# Mutating a nanobody against a DUF488 protein

The target was a bacterial DUF488 domain-containing protein: MEVVIKRIYSNADAGDGARVLIDRLWPRGVRKEAAEIDLWLKSAAPSPELRTRWHADPAGHEPEHFAAFAAAYREELSQGEARDAVDQLVQLARNSKRLTLLYASRNETTNHAMVLRDAVLQRAAESGAELFSENLA

The starting nanobody, numbered sequentially along the chain: QVQLVESGGGLVQPGGSLRLSCAASRSISNLAYMGWYRQAPGKERESVASHDDLIGTKYADSVKGRFTISRDNAKNTVYLQMNSLKPEDTAVYYCTTRLLRKSPNSWGQGTQVTVSS

Structure prediction before any mutation:
């Protein structure tokens, strides 16, 4: 199984597998009928508060600033609805040849999708059968 | 795999109300689609109410204004509130979900609703 990130504005490919949008807001210029997404998973996105702080930081893409954002986002992903969303993404990744996390951000090298992908991969590695057993109760 | 179990059906007089519940074995917070279908004897299964993650909520014309779909994510439960019931609403009601837009539906085993004097 593979977990990759891809801009939603890039062409859909049959090899993308499960296509999941992980932005909280709908992407500008994309019609919902034509979006070719399998799921819009808003609860996996950074909280509105965290997103606002991230976008207000003019140096947000600098390594130390991005590291601070990433740490806060990982904390959100460890609890509540965001934790449940990561667990769902782990199951989708295991049940698909590929899970493609879709995002709208122009910066393809420093974005929340990278952080989420790594969180999904780490959750899958740490908590395979045990995680699924706990979530099925 | 999501297991779905409907409950809340029964016998009710015309004009009455029922609330159907659909308990899911897993979280339903993030589904592409959830809905209620019904099947009367000798008829095909038909959509009654649904919620699509992108498109929103839709109702069959025959139930608009009388039925409301809702959910409680904390309880992993989907509801169908049915008001002003009519004999024509008599059917087995099925809960359904899709995890992904293009996935096959998961179905419950159904609950009987009978509207009769």
């Amino acid at each position: 199984m593979e977990v990759v990130i891809k801009r939603i504005y890039s062409n859909a490919d049959a090899g993308d597998g499960a296509r999941v949008l992980i932005d909280r807001l709908w992407p500008r210029g994309v019609r919902k009928e034509a979006a070719e997404i399998d799921l819009w998973l808003k609860s996996a996105a950074p909280s509105p508060e965290l997103r606002t702080r991230w976008h207000a930081d003019p140096a947000g893409h600098e390594p130390e600033h991005f590291a601070a954002f990433a740490a806060a986002y990982r904390e959100e992903l460890s609890q509540g609805e965001a934790r449940d969303a990561v667990d769902q993404l782990v199951q989708l990744a295991r049940n698909s040849k590929r899970l493609t996390l879709l995002y709208a951000s122009r910066n393809e090298t420093t974005n929340h999708a990278m952080v989420l992908r790594d969180a999904v991969l780490q959750r899958a590695a740490e908590s395979g059968a045990e995680l699924f057993s706990e979530n099925l109760a | 795999q999501v297991q779905l179990v409907e409950s809340g059906g029964g016998l009710v007089q015309p004009g009455g109300s029922l609330r159907l519940s659909c308990a899911a074995s897993r979280s339903i917070s993030n589904l592409a689609y959830m809905g209620w279908y019904r099947q009367a004897p000798g008829k095909e299964r038909e959509s009654v109410a649904s919620h699509d993650d992108l498109i929103g909520t839709k109702y069959a014309d025959s139930v608009k204004g009388r039925f409301t779909i809702s959910r409680d994510n904390a309880k992993n439960t989907v509801y169908l509130q049915m008001n002003s019931l009519k004999p024509e609403d008599t059917a087995v009601y099925y809960c359904t979900t899709r995890l992904l837009r293009k996935s096959p539906n998961s179905w419950g085993q159904g609950t009987q609703v009978t509207v009769s004097s």

Every structure and outcome here comes from computational predictions of the binding interface, and none was measured.

Variant 1. The model's output for R26V+D53I was impaired binding. The binder's D53, in CDR2, had hydrogen-bonded to the backbone of target W40, whereas isoleucine could only rest against that residue. Binder R101 also lost its hydrogen bond to the backbone of target I37. Position 26, in CDR1, made no lasting contact either way, so D53I was the likelier cause, though it was not tested alone. The starting design remained the template.

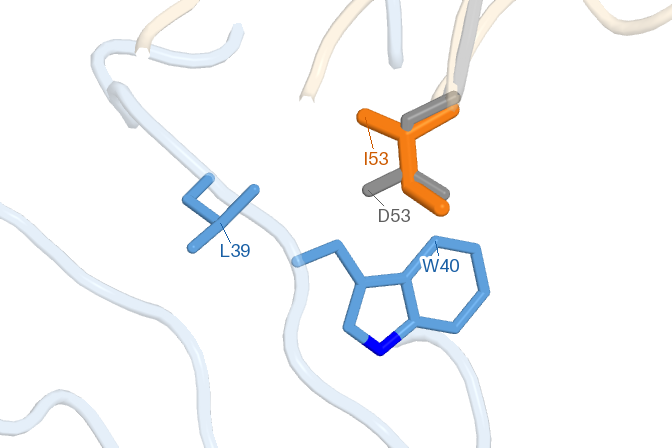
D53I beside target L39 and W40, with the old side chain in gray, the new one in orange and target residues in blue. Throughout, dashed lines are the polar contacts of just the one model drawn; only those that persist from model to model count as bonds in the text.

Variant 2. Let's talk about N30I, which was predicted to hurt binding. In CDR1, N30 had leaned on target L41 and hydrogen-bonded to target S43 and Q88, reaching Q88 through its backbone too. Isoleucine touched L41 and Q88 but made none of those bonds, suggesting that nonpolar contact was a poor substitute here.

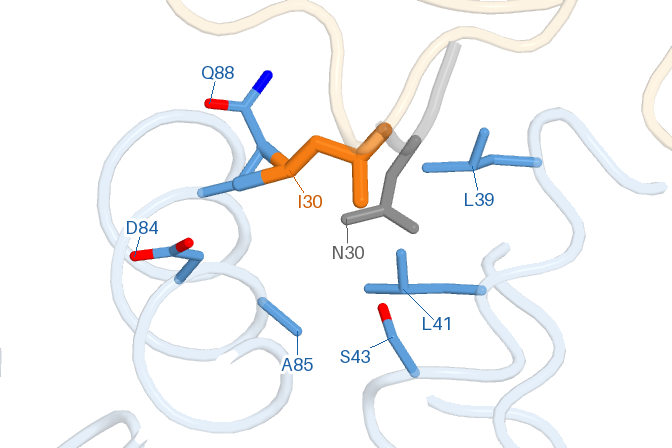
N30I among target L39, L41, S43 and Q88.

Variant 3. In the computational screen, L31N+L54A left binding about the same. The binder's L54, in CDR2, had nestled against target W26, I37 and W40. Alanine kept only W26, but its backbone gained a hydrogen bond to target K32. Binder position 31 grazed target L39 either way. Elsewhere, binder D53 settled against W40, while binder N30 lost its backbone bond to target Q88. Gains and losses may have cancelled, and the template stayed.

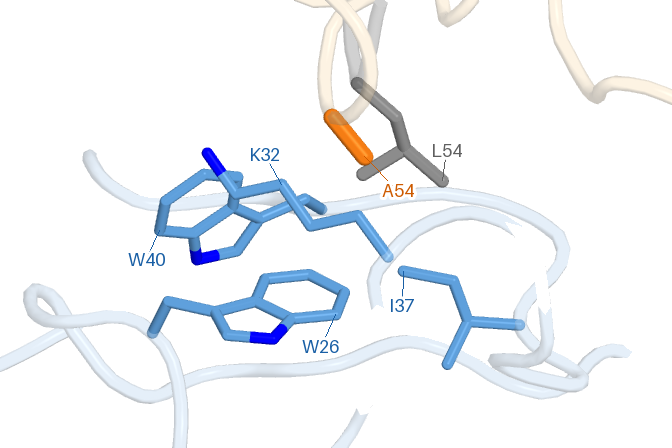
L54A with target W26, K32, I37 and W40.

Variant 4. With K102R, the binder was predicted to grip the target better. The CDR3 lysine had only brushed target D38. Arginine formed a salt bridge with it and a hydrogen bond to the backbone of target G17. Its broad guanidinium group can engage several partners at once, which apparently outweighed sitting near the positive charge of target R19. K102R joined the template.

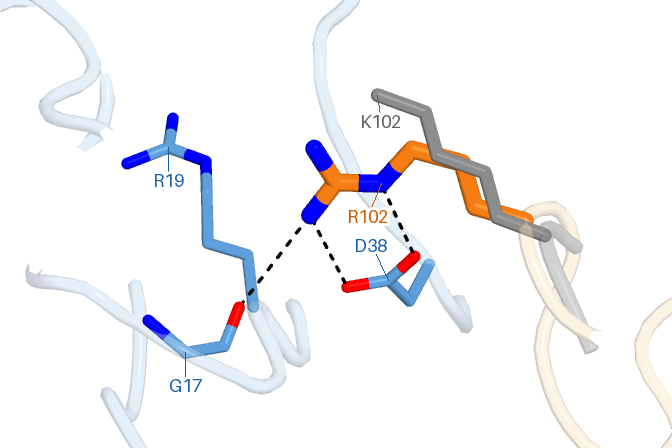
K102R near target G17, R19 and D38.

Variant 5. For R101K, the model returned impaired binding. Lysine preserved this CDR3 position's charge, its contact with target D38 and the hydrogen bond between their backbones. It dropped arginine's bond to the backbone of target I37, so charge alone did not seem to replace arginine's reach and shape. R101 stayed.

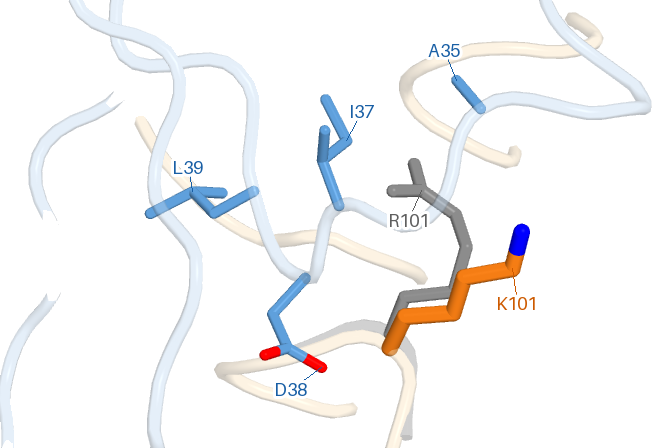
R101K alongside target A35, I37, D38 and L39.

Variant 6. Next came L100G, which hurt predicted binding. The binder's L100, in CDR3, had fitted against target D38, L39 and L92. Glycine, with no side chain, scarcely reached D38 and L92, and binder N30 also lost a hydrogen bond to target Q88. The likely cost was leaving a hydrophobic patch uncovered, perhaps along with a floppier loop.

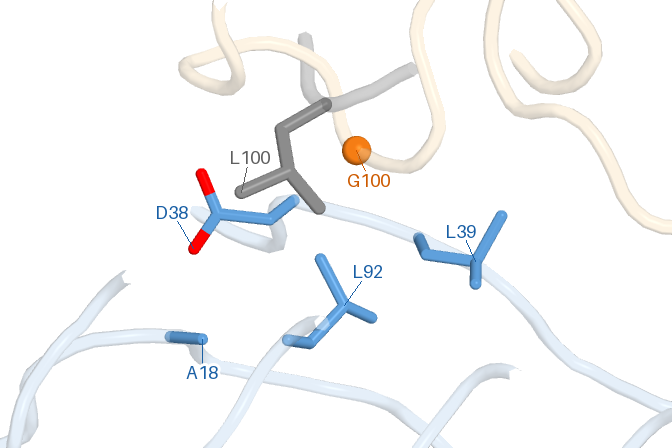
L100G facing target A18, D38, L39 and L92.

Variant 7. L31Q+R102M was predicted to weaken binding sharply. The binder could not be placed reliably, so its new contacts were unknown. In the template, L31 had only skimmed target L39, while R102 had bonded to target D38 and G17. Uncharged methionine cannot form a salt bridge, which made R102M the stronger suspect without clearing L31Q.

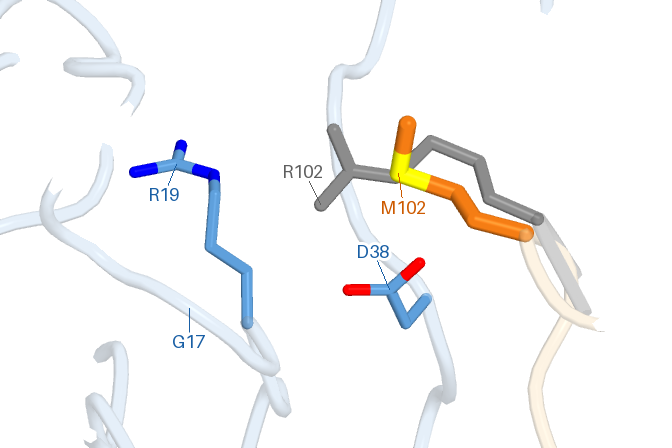
R102M laid onto the template's pose, near target G17, R19 and D38.

Variant 8. With L31F+R101Y, the modelled grip was worse. Binder F31 found no consistent partner. Y101 kept the backbone pairing with target D38, lay against target I37, D38 and L39, and hydrogen-bonded to the backbone of target W40. Meanwhile, binder D53 lost its own bond to that backbone and met target K42, and binder L54 traded I37 and W40 for target K32. The tyrosine may have won its contacts at CDR2's expense. Neither mutation was kept.

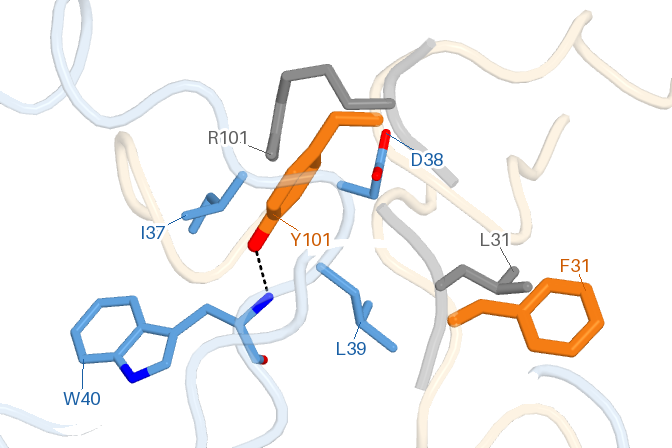
L31F+R101Y with target I37, D38, L39 and W40.

Variant 9. The prediction for L54Y was severely impaired binding. No trustworthy arrangement of the complex emerged, so there were no new contacts to explain the drop. Leucine had sat among target W26, I37 and W40, and a long, rigid tyrosine may simply have been too large for that space.

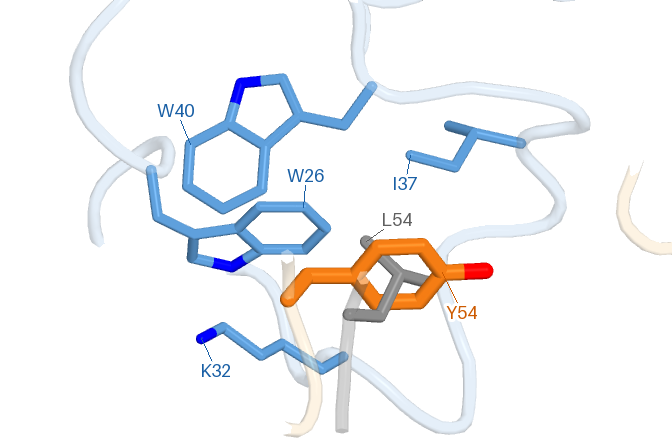
L54Y amid target W26, K32, I37 and W40.

Variant 10. Consider L54I+R102Y, which was predicted to hurt binding badly. Again, the binder's position was too uncertain to read contacts from. Isoleucine retained leucine's size and hydrophobicity, whereas tyrosine removed the positive charge that had paired with target D38. R102Y was the more drastic change, but this variant alone could not separate the two.

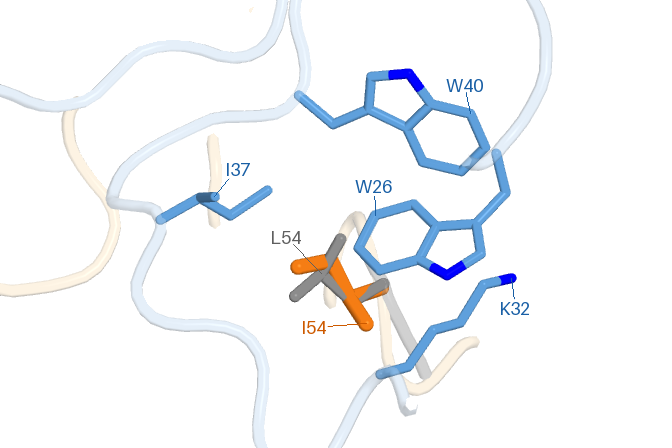
L54I laid onto the template's pose, beside target W26, K32, I37 and W40.

Variant 11. In the computational screen, L100F greatly weakened binding. Phenylalanine still met target L39 and L92 but lost leucine's contact with target D38, and neighboring binder R101 lost its bond to the backbone of target I37. The ring may have nudged CDR3 out of place, although these modest contact changes did not fully explain so large a drop.

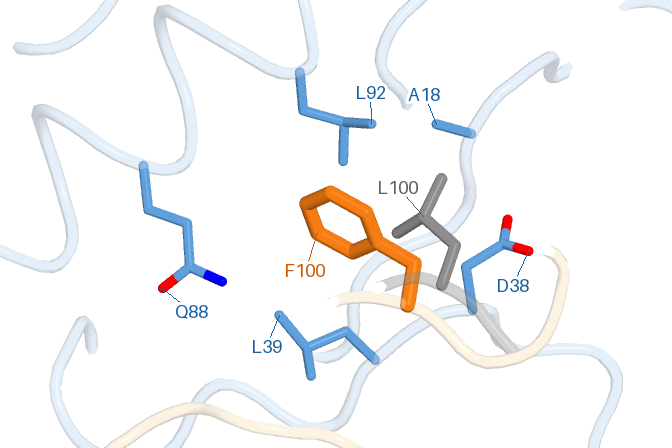
L100F among target A18, D38, L39, Q88 and L92.

Variant 12. With L54I alone, the binder was expected to hold the target better. Isoleucine kept the contacts with target W26, I37 and W40 and added target K32. It branches closer to the backbone than leucine does, a shape that seemed to suit this surface. The result also pointed to R102Y as the trouble in variant 10. The template now carried L54I+K102R.

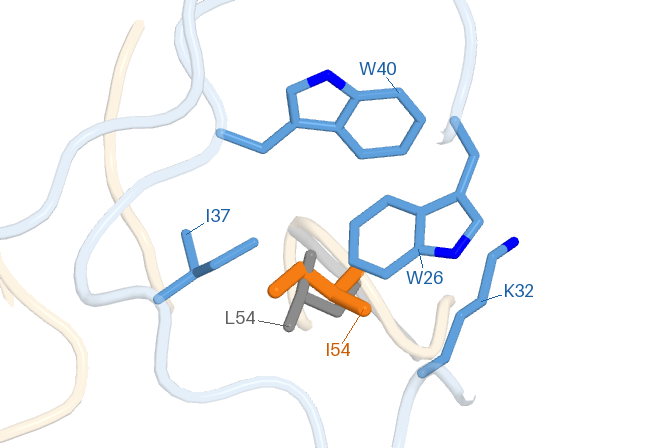
L54I with target W26, K32, I37 and W40.

Variant 13. Model output for I54T+L99F showed impaired binding. The smaller, more polar threonine still touched target W26 and W40 and made a backbone hydrogen bond to target K32, but gave up the snug fit against K32 and target I37. In CDR3, L99 had grazed target L39. F99 brushed target D38, L39 and Q88, while binder L100 slipped off L39. Either mutation could have done the harm, and both were dropped.

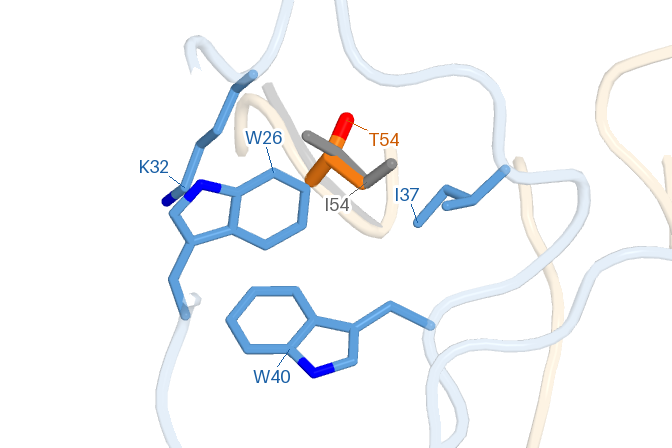
I54T next to target W26, K32, I37 and W40.

Variant 14. Let's turn to L100V, which hurt binding in the prediction. Valine held on to target D38 and L92 but no longer reached target L39, and binder I54 lost contact with target W40. Taken with glycine and phenylalanine, this suggested that position 100 needed leucine's particular length and shape as well as its hydrophobicity.

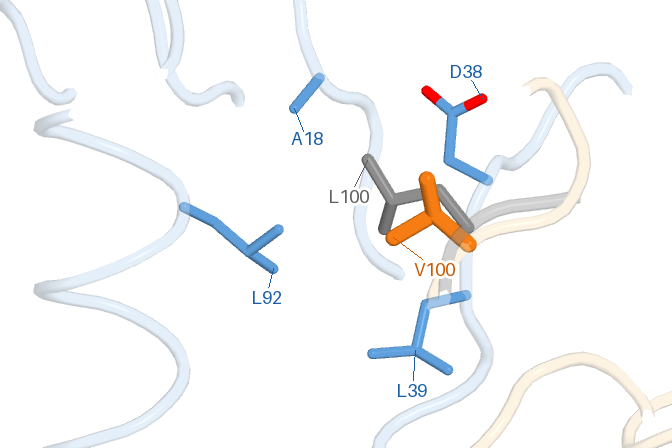
L100V opposite target A18, D38, L39 and L92.

Variant 15. The screen predicted weaker binding for N30D+L99F. Aspartate kept the contact with target L41, the hydrogen bond to target S43 and the backbone bond to target Q88. Its side chain no longer bonded to Q88, plausibly because aspartate lacks asparagine's hydrogen-bond donor. Binder F99 again made only glancing contact with target D38, L39 and Q88, and its share of the loss was unclear.

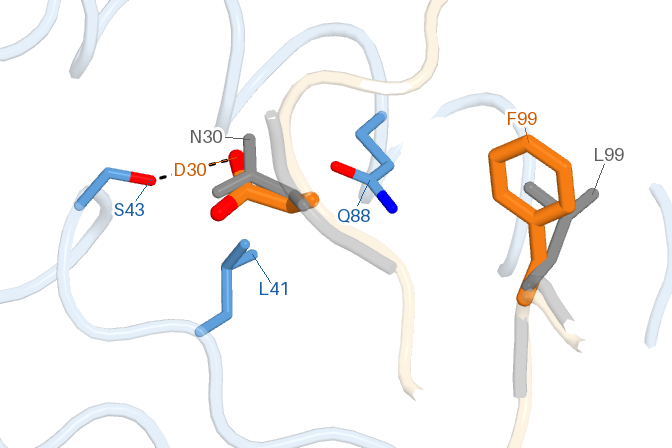
N30D+L99F with target L41, S43 and Q88.

Variant 16. With N30D+R101T, the predicted grip was far worse, and no dependable complex emerged. The pair removed both the amide that had bonded to target Q88 and the long side chain that had lain against target D38. Weakening CDR1 and CDR3 together may have been too much, but neither mutation could be singled out.

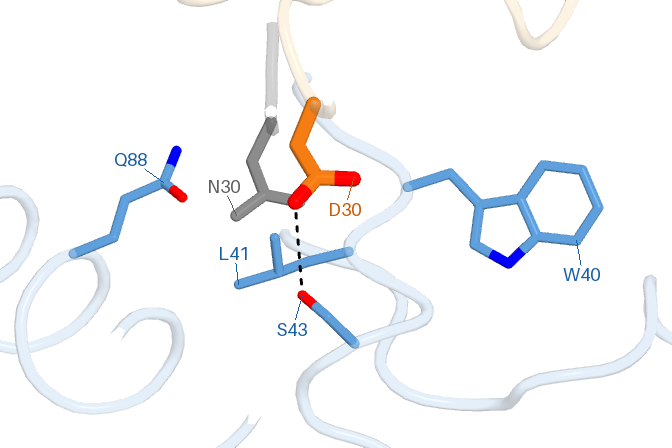
N30D near target W40, L41, S43 and Q88.

Variant 17. For R102Q, the model reported greatly impaired binding and could not settle where the binder sat. In the current template, R102's contact was its salt bridge with target D38. Glutamine can hydrogen-bond, but it is shorter and neutral. This single mutation supported the idea that losing the charge pair had also damaged variants 7 and 10.

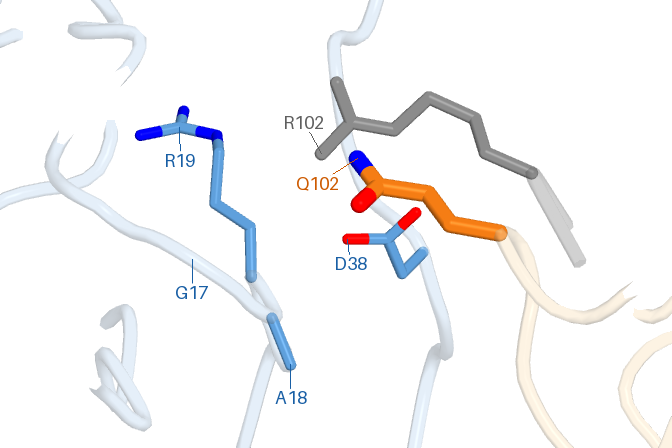
R102Q laid onto the template's pose, with target G17, A18, R19 and D38.

Variant 18. Let's look at D53N+L99I, which was predicted to help binding. Like aspartate before it, binder N53 rested against target W40 and hydrogen-bonded to its backbone. Binder I99 kept a light touch on target L39 and added one on target L92, while binder R101 lost its bond to the backbone of target I37. These contacts did not explain the gain. A neutral amide may be easier to bury than a charged carboxylate, but neither mutation was tested alone. Both joined the template.

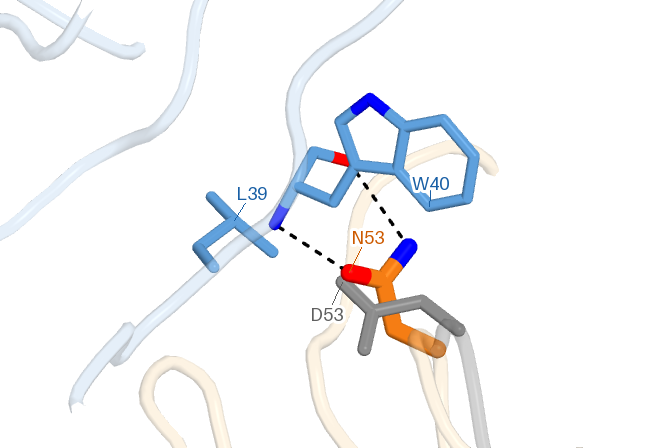
D53N beside target L39 and W40.

The best design overall carried D53N+L54I+L99I+K102R. Its interface was modelled with confidence, and it was predicted to bind far better than the starting nanobody.

Its sequence: QVQLVESGGGLVQPGGSLRLSCAASRSISNLAYMGWYRQAPGKERESVASHDNIIGTKYADSVKGRFTISRDNAKNTVYLQMNSLKPEDTAVYYCTTRILRRSPNSWGQGTQVTVSS

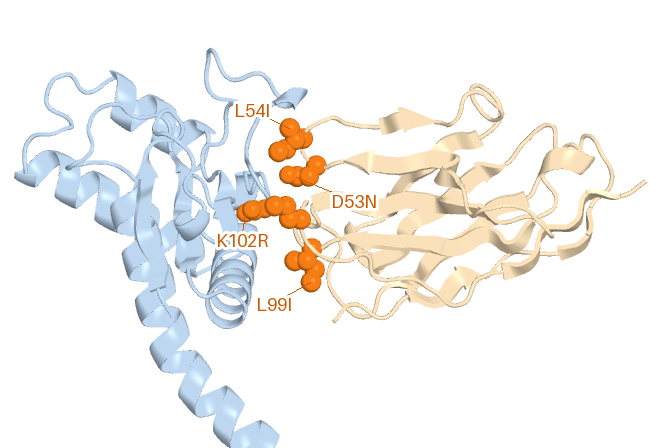
The whole final complex, with the target in pale blue, the binder in pale orange and the side chains that differ from the start as orange spheres.

So what did this target want from a binder? The predictions favored engaging its loop from I37 to L41 with all three CDRs. In CDR3, that meant leucine at 100 to cover target D38, L39 and L92, and arginine at 102 to form a salt bridge with D38 and reach the backbone of target G17. Arginine was also preferred at 101, whose backbone paired with that of D38, although the best design managed without its bond to target I37.

In CDR2, the predictions favored a small polar side chain at 53 that could bond to the backbone of target W40, and a medium-sized hydrophobic one at 54. In the final model, binder I54 lay against target W26, K32 and I37, with binder I55 alongside on target K32 and E33. In CDR1, asparagine did best at 30, touching target L41 and hydrogen-bonding to target Q88.

The predictions argued against aromatic rings at binder positions 54 and 100, smaller side chains at 100, neutral ones at 102 and a hydrophobic one at 30. Even conservative swaps deserved individual attention: L54I and K102R improved predicted binding, while L100V and R101K weakened it.